The target is curlin from Pseudomonadaceae.

Target sequence: MNSLIRRVLPPPMLLLLGLNLAQQPAAAADLMNNFDLLQGADLVEAQVGPGSLAWVEQHGDQHQAQINQQGEALRALIVQRDAGNQALINQQGVDLLASIVQQGYGNQASIDQLGAHNRAHIEQHGAINNARIEQSGQGLNSSITQHTTGQNVLVRQYQ

Starting antibody Fv, with the heavy chain (HC) and light chain (LC) each numbered sequentially: VH: DVQLVESGGGLVQPGGSLRLSCTVSGIDISSYMITWVRQAPGKGLEYIGYISPLESTYYADSVKGRFTISKDTSKNTVYLQMNSLRAEDTAVYYCARLDLFLSGFDLWGQGTLVTVSS VL: DIQMTQSPSTLSASVGDRVTITCQSSQNLDNPYGLSWYQQKPGKAPKLLIYWANRLESGVPSRFSGSGSGTEFTLTISSLQPDDFATYYCAGADSNQRTTFGQGTKLEIK

In silico complex, binder last:
Amino acid sequence: MNSLIRRVLPPPMLLLLGLNLAQQPAAAADLMNNFDLLQGADLVEAQVGPGSLAWVEQHGDQHQAQINQQGEALRALIVQRDAGNQALINQQGVDLLASIVQQGYGNQASIDQLGAHNRAHIEQHGAINNARIEQSGQGLNSSITQHTTGQNVLVRQYQ
Amino acid sequence: DVQLVESGGGLVQPGGSLRLSCTVSGIDISSYMITWVRQAPGKGLEYIGYISPLESTYYADSVKGRFTISKDTSKNTVYLQMNSLRAEDTAVYYCARLDLFLSGFDLWGQGTLVTVSS
Amino acid sequence: DIQMTQSPSTLSASVGDRVTITCQSSQNLDNPYGLSWYQQKPGKAPKLLIYWANRLESGVPSRFSGSGSGTEFTLTISSLQPDDFATYYCAGADSNQRTTFGQGTKLEIK
Repeated sequence: MNSLIRRVLPPPMLLLLGLNLAQQPAAAADLMNNFDLLQGADLVEAQVGPGSLAWVEQHGDQHQAQINQQGEALRALIVQRDAGNQALINQQGVDLLASIVQQGYGNQASIDQLGAHNRAHIEQHGAINNARIEQSGQGLNSSITQHTTGQNVLVRQYQ
Repeated sequence: DVQLVESGGGLVQPGGSLRLSCTVSGIDISSYMITWVRQAPGKGLEYIGYISPLESTYYADSVKGRFTISKDTSKNTVYLQMNSLRAEDTAVYYCARLDLFLSGFDLWGQGTLVTVSS
Repeated sequence: DIQMTQSPSTLSASVGDRVTITCQSSQNLDNPYGLSWYQQKPGKAPKLLIYWANRLESGVPSRFSGSGSGTEFTLTISSLQPDDFATYYCAGADSNQRTTFGQGTKLEIK
């Protein structure tokens, strides 16, 4: 499983995230307050069959990204820039696509997918936004786009 | 619709330099992987390298150290700077989008010809 | 680096024929399922036909199909049409999206 990561690390701190230190609000730290996991590289935990990809790309400081995959044909993409953004993708099933794109400071996003043929996308531009997509079922599609400060959005789809 | 348009090809002497441009419309290149692929006359396709959304790069061994891929997101343009050109660099140069969910090149430019000759 | 071995290099066939083109990779391509097929006509850019070894790209006729997994892959055209005479390439991508093309197969009208 590939979790190809470009990391930016501050000089006094040897993180696998390169120079990406976050000077972000406590809300970002609260969601992903697990520093030891970040030092073990961006964590991709996968028990996957054919067709799976996990791609994490980070630029900036103190980003946190985690991808957990169980199943096959699972595609996950996390792209983070600026600082202190936190992203979590959990996928269990078959033919699931998830992407999180974060630009700004201290944004938090999570996608939980259970089932088959589900699609989820979160895009955040701003600061201290929270977005969560939960999908359980078949053929579900949802998207959250935020250009705000401090907005909370939850999308739940069940079938 | 999305378009990729290469420009900057031409005739250049061995040892010379040339910069190609790939101008993209319809999508924001800051969100996509853009690649360069070349094809020598009468030959097959050769992957040159990519630039990622966050500007991570990769180069094939045949061009590493001589070619540089960069981008200017304000102009929505990807560049291929080619230095120390050799006759074997003569080819049509394509830019293409690599779709990470497909692991495949789903959009291509029309190509620009570079000829390296005395 | 992945090595891709494509065969045959040239194939002559008539309209209505069934043809197959094979690719073999030096590495297992199941993750990310990085095998794709391309069609190129003279003077034109390549066009994606098949991704994930066996999935048709939008707008590609159903007479095209792909099969295989691991290191061995096949492109099949079930009934050749005049528009199908072109050069075909496979491409193998690794998990870092570093890609190698096969040498190509020129499909010529008999």

All structures and binding outcomes here are computer predictions, not measurements.

## Trial 1: HC 53

HC Pro53Met, in CDR-H2, is predicted to improve binding greatly. The starting design has no reliable pose, whereas the variant docks with HC Met53 against target strand residues Glu57 and Val79. A flexible, nonpolar side chain probably suits this surface, and removing proline may also relax the loop. This design becomes the baseline.

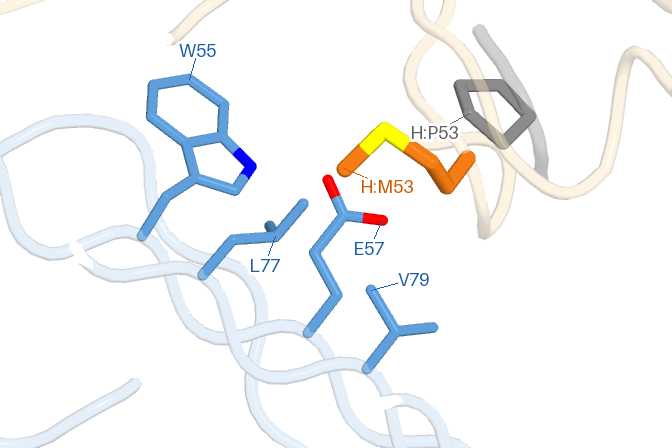
HC Pro53Met near target Trp55, Glu57, Leu77 and Val79, with the old side chain gray, the new one orange and target residues blue. In every panel, a dashed line is a polar contact in that particular model; the discussion ignores those that don't recur across predictions.

## Trial 2: HC 52, 54; LC 30, 96

With HC Ser52Thr and Leu54Tyr plus LC Asp30Glu and Asn96Pro, computed binding goes down sharply. In the baseline, HC Ser52 hydrogen-bonds to target Glu57, and HC Leu54 lies across target Glu57, Gln58, His59, Val79 and Arg81. Both LC residues only graze the target. Crowding at CDR-H2 is plausible, but the variant has no dependable pose to inspect. The edits are dropped.

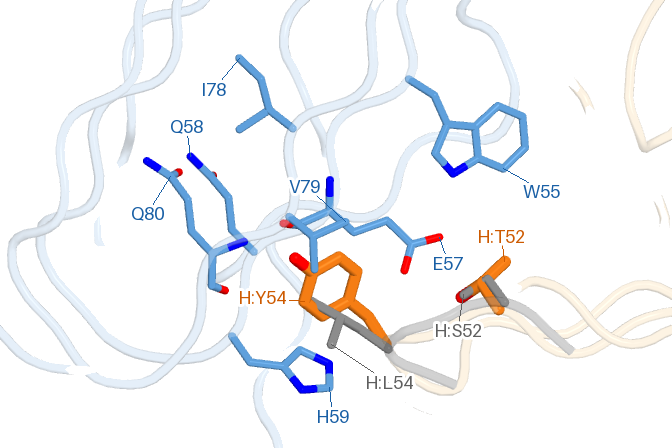
HC Leu54Tyr and Ser52Thr, overlaid on the baseline pose near target Glu57, His59 and Val79.

## Trial 3: LC 32, 96

LC Pro32Gly and Asn96Gln together raise computed binding substantially. Their own contacts do not explain this: LC position 32 makes no lasting contact before or after, and LC position 96 still just brushes target Trp55.

The pose shifts, perhaps because glycine loosens CDR-L1. LC Asn31 now meets target Pro50, LC Trp52 meets target Asp95, and HC Phe101 trades target Leu77 for Ala98. Both edits join the baseline.

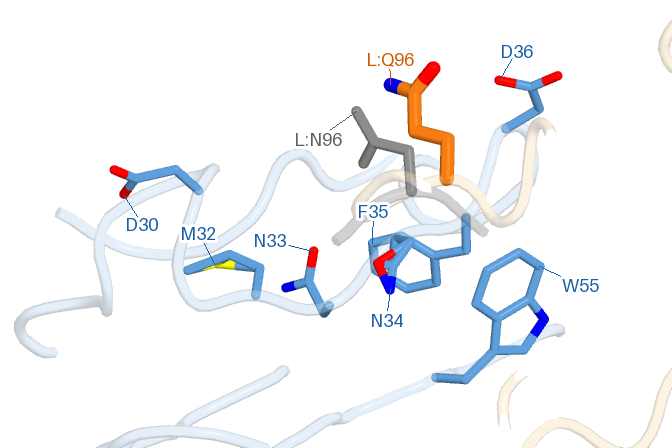
LC Asn96Gln with target Met32, Phe35 and Trp55.

## Trial 4: HC 52, 101

HC Ser52Arg with Phe101Ile is predicted to impair binding severely, and the baseline stays. HC Phe101, in CDR-H3, rests against target Arg75, Leu97 and Ala98, a patch that isoleucine may cover poorly. Arginine complements the charge of target Glu57 but may be too long for the site where serine bonds. No reliable pose emerges, and either edit could be responsible.

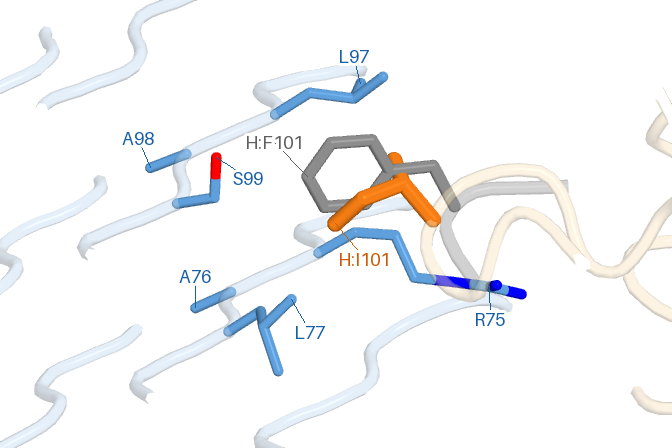
HC Phe101Ile beside target Arg75, Leu97 and Ala98.

## Trial 5: HC 33; LC 31, 55, 96

Combining HC Met33Leu with LC Asn31Tyr, Arg55Asn and Gln96Asn sends computed binding far down, so none is kept. HC Leu33 still contacts target Trp55, and LC Tyr31 spreads along target Val48 to Pro50. However, CDR-L2 loses the salt bridge from LC Arg55 to target Asp95, and in the shifted pose HC Leu100 and Ser103 lose their hydrogen bonds to target Arg75. The added packing apparently cannot replace these polar links.

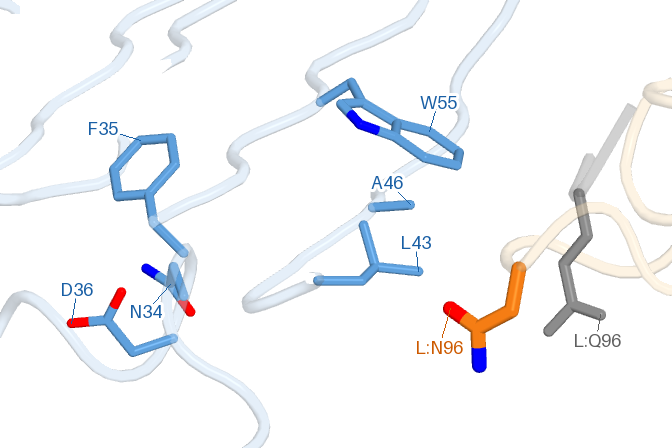
LC Gln96Asn near target Leu43, Ala46 and Trp55.

## Trial 6: HC 33, 56, 101; LC 33

The edits are HC Met33Arg, Ser56Thr and Phe101Arg with LC Tyr33Arg, and computed binding drops steeply. In the baseline, which is retained, LC Tyr33 of CDR-L1 covers target loop residues Pro50, Gly51, Glu72 and Ala73 and hydrogen-bonds to Glu72. Three packing residues become charged, one beside target Arg75. Repulsion and the cost of burying charge may explain why the variant does not dock convincingly.

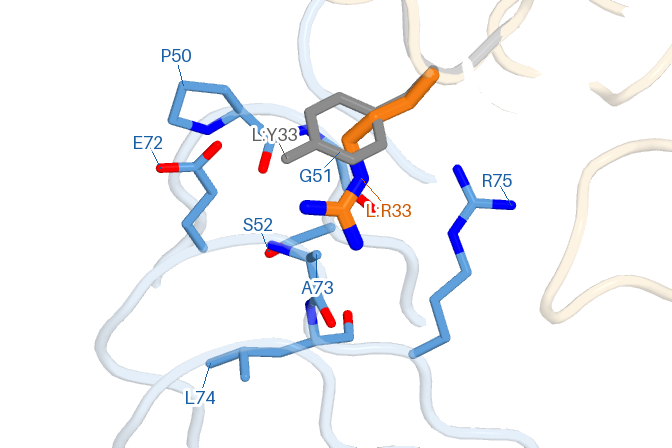
LC Tyr33Arg, overlaid on the baseline pose near target Pro50, Glu72 and Arg75.

## Trial 7: HC 54, 101; LC 30, 95

HC Leu54Glu and Phe101Ile, together with LC Asp30Gly and Ser95Phe, are predicted to impair binding greatly. No pose is trustworthy, but the baseline suggests several hazards. Glutamate brings a like charge toward target Glu57, and the HC Phe101 ring is gone again. LC Asp30 gives up the side chain that bonds to the backbone of target Gly51, and LC position 95 grows bulky beside target Met32. All are discarded.

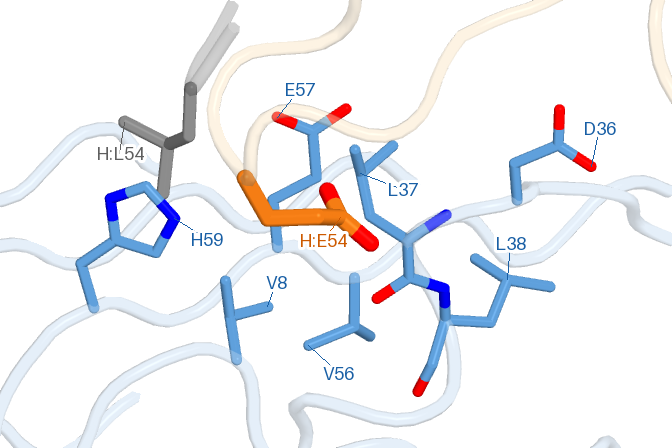
HC Leu54Glu, overlaid on the baseline pose near target Glu57 and His59.

## Trial 8: HC 54; LC 33

Pairing HC Leu54Ala with LC Tyr33Val lowers computed binding by a wide margin, leaving the baseline unchanged. Alanine probably cannot span the target strands as leucine does, while valine lacks tyrosine's ring and the hydroxyl for bonding to target Glu72. The variant has no settled pose, and the two effects cannot be separated.

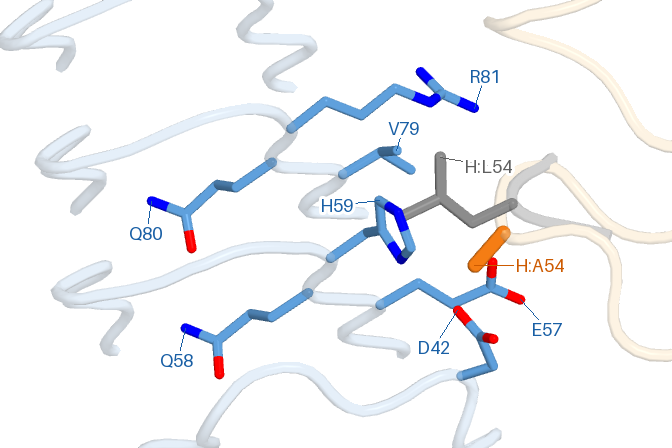
HC Leu54Ala with target Glu57, His59, Val79 and Arg81.

## Trial 9: HC 100; LC 96

After HC Leu100Gln and LC Gln96Met, computed binding goes down heavily, and neither edit is kept. HC Leu100, in CDR-H3, sits on target Leu53 and Trp55, a nonpolar surface likely to disfavor an amide. Since LC Gln96 makes only glancing contact, the HC edit is the likelier cause, though no clear pose confirms it.

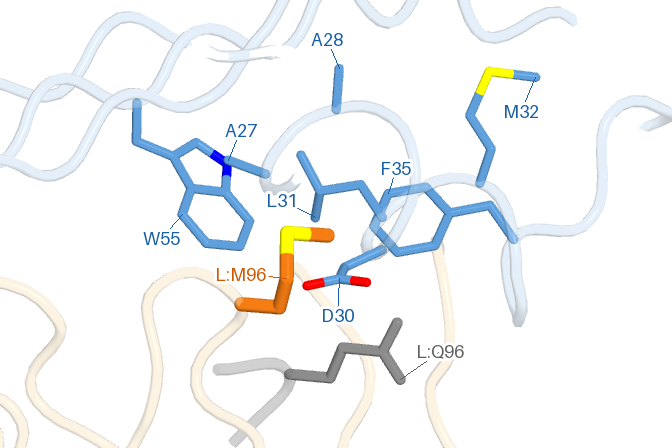
LC Gln96Met near target Met32, Phe35 and Trp55.

## Trial 10: LC 30, 52

LC Asp30Gln with Trp52Tyr is predicted to impair binding strongly, so the baseline holds. LC Gln30 preserves the bond to the backbone of target Gly51. LC Tyr52 bonds there too, but exchanges contact with target Asp95 for Arg75.

As the pose moves, LC Arg55 approaches the like-charged target Arg75. HC Met53 leaves target Val79, HC Phe101 leaves target Ala98, and HC Leu100 loses its backbone hydrogen bond. These wider costs seem to outweigh the local gains.

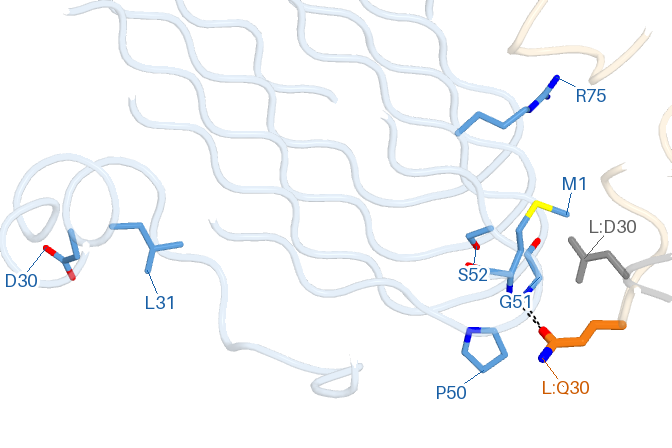
LC Asp30Gln beside target Pro50, Gly51 and Ser52.

## Trial 11: HC 101, 102; LC 33, 95

With HC Phe101Tyr and Leu102Pro plus LC Tyr33His and Ser95Asn, computed binding falls far below the baseline, which stays. HC Leu102 hardly contacts target Arg75, but proline could distort a loop whose neighboring residues bond to it. Histidine may also fall short of target Glu72. Without a credible pose, these remain guesses.

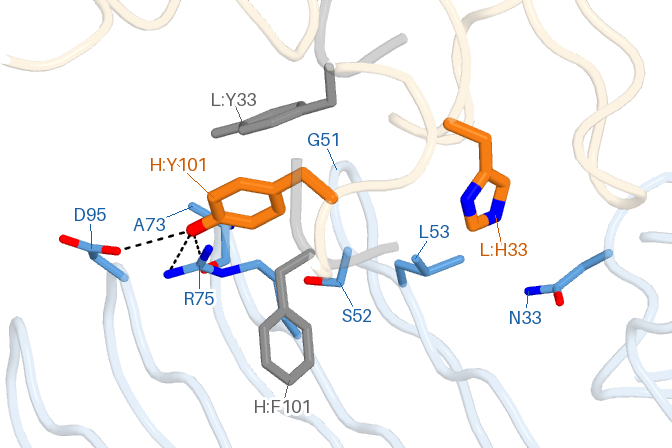
HC Phe101Tyr and LC Tyr33His with target Gly51, Ala73 and Arg75.

## Trial 12: HC 54

HC Leu54Lys alone is predicted to impair binding severely and is rejected. Reliable docking disappears, possibly because lysine brings positive charge near target His59 and Arg81 and lacks leucine's branched shape. Tyrosine, glutamate and alanine here also accompanied large losses, but this trial isolates the position. The common inference is that the site favors a medium-sized nonpolar side chain.

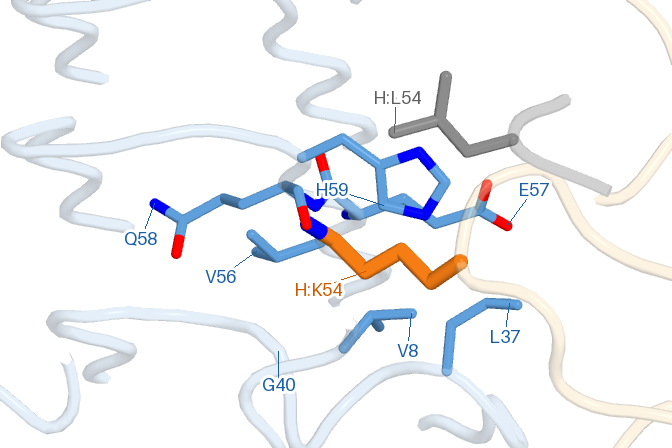
HC Leu54Lys, overlaid on the baseline pose near target Glu57, Gln58 and His59.

## Trial 13: HC 56, 58, 100; LC 96

HC Ser56Gly, Tyr58Asp and Leu100Phe come with LC Gln96Asn, and computed binding goes up. HC Phe100 keeps leucine's contacts with target Leu53 and Trp55 and its backbone bond to target Arg75, while adding packing along target Arg75, Ala76 and Leu77. In the adjusted pose, LC Trp52 reaches target Leu97, and LC Tyr33 loses its packing against target Glu72.

The other edited positions make little or no contact, so the broader ring is a plausible but unisolated cause. All four edits enter the baseline.

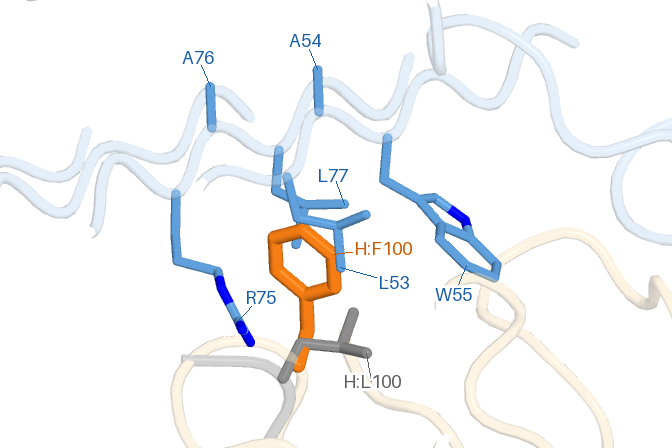
HC Leu100Phe with target Leu53, Trp55 and Arg75 to Leu77.

## Trial 14: HC 101

On its own, HC Phe101Leu lowers computed binding. Leucine retains the backbone bond to target Arg75 and still lies against target Arg75 and Leu97, but misses Ala98 and Ser99. Neighboring HC Phe100 also loses packing with target Arg75 and Ala76, and a new backbone bond from HC Met53 to target Glu57 does not compensate. The ring's reach appears to matter, and phenylalanine stays.

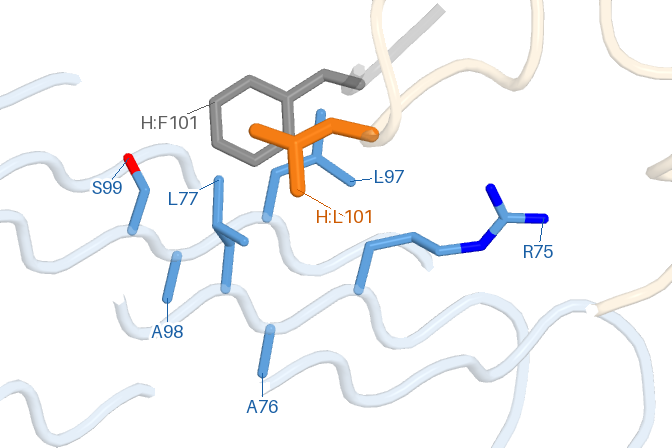
HC Phe101Leu beside target Arg75, Leu97, Ala98 and Ser99.

## Trial 15: HC 34, 55, 100; LC 33

HC Ile34Met, Glu55Asp and Phe100Leu, with LC Tyr33Asn, are predicted to impair binding greatly and are not adopted. HC positions 34 and 55 contribute little direct contact. HC Leu100 gives up the packing along target Arg75 to Leu77. LC Asn33 bonds to target Arg75 but loses target Pro50, Glu72 and Ala73, and the pose shifts. Removing both rings probably leaves too much of the surface uncovered.

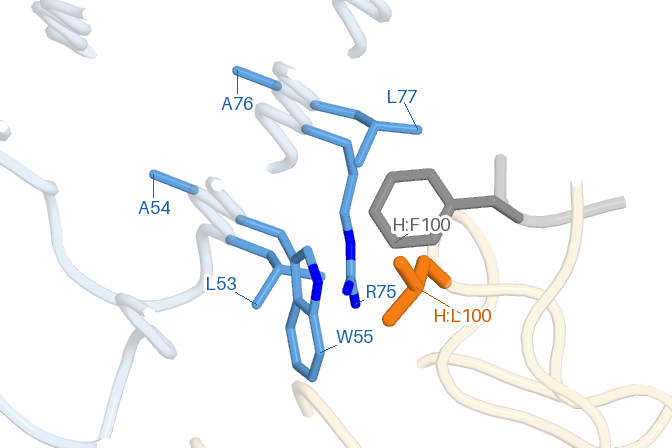
HC Phe100Leu with target Leu53, Trp55 and Arg75 to Leu77.

## What the predictions favor

The best design comes from trial 13 and is predicted to bind far better than the start. It carries HC Pro53Met, Ser56Gly, Tyr58Asp and Leu100Phe with LC Pro32Gly; LC position 96 is back to asparagine.

Final design: VH: DVQLVESGGGLVQPGGSLRLSCTVSGIDISSYMITWVRQAPGKGLEYIGYISMLEGTDYADSVKGRFTISKDTSKNTVYLQMNSLRAEDTAVYYCARLDFFLSGFDLWGQGTLVTVSS VL: DIQMTQSPSTLSASVGDRVTITCQSSQNLDNGYGLSWYQQKPGKAPKLLIYWANRLESGVPSRFSGSGSGTEFTLTISSLQPDDFATYYCAGADSNQRTTFGQGTKLEIK

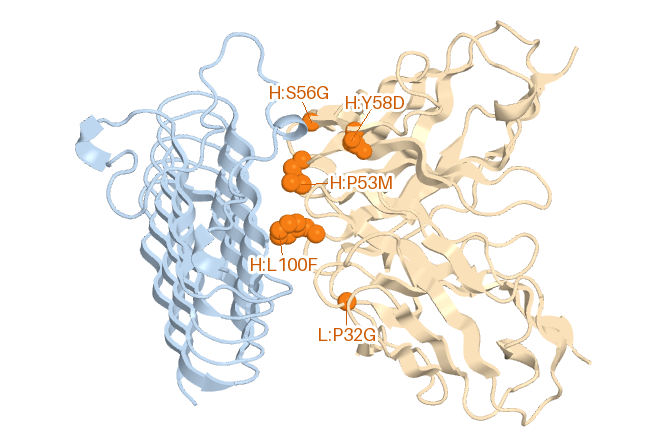
The final complex, with the target pale blue, the binder pale orange and side chains that differ from the start as orange spheres.

On the target's strands, the predictions favor nonpolar coverage. HC Met53 and Leu54 lie over target Glu57 and Val79, HC Met33 meets target Trp55, and phenylalanines at HC 100 and 101 span target Leu53, Trp55, Arg75 to Leu77 and Leu97 to Ser99. Over the target's loops, they favor the large aromatics LC Tyr33 and Trp52.

The favored design also keeps polar partners: HC Ser52 for target Glu57, HC Ser103 and the CDR-H3 backbone for target Arg75, LC Asp30 for target Gly51, LC Tyr33 for target Glu72, and LC Arg55 for target Asp95.

The predictions disfavor proline at HC 53, charge at the packing positions, smaller replacements for the rings, and extra contact gained at the expense of the polar links. The evidence is firmest at HC 53, 54 and 101, where single edits isolate the effect.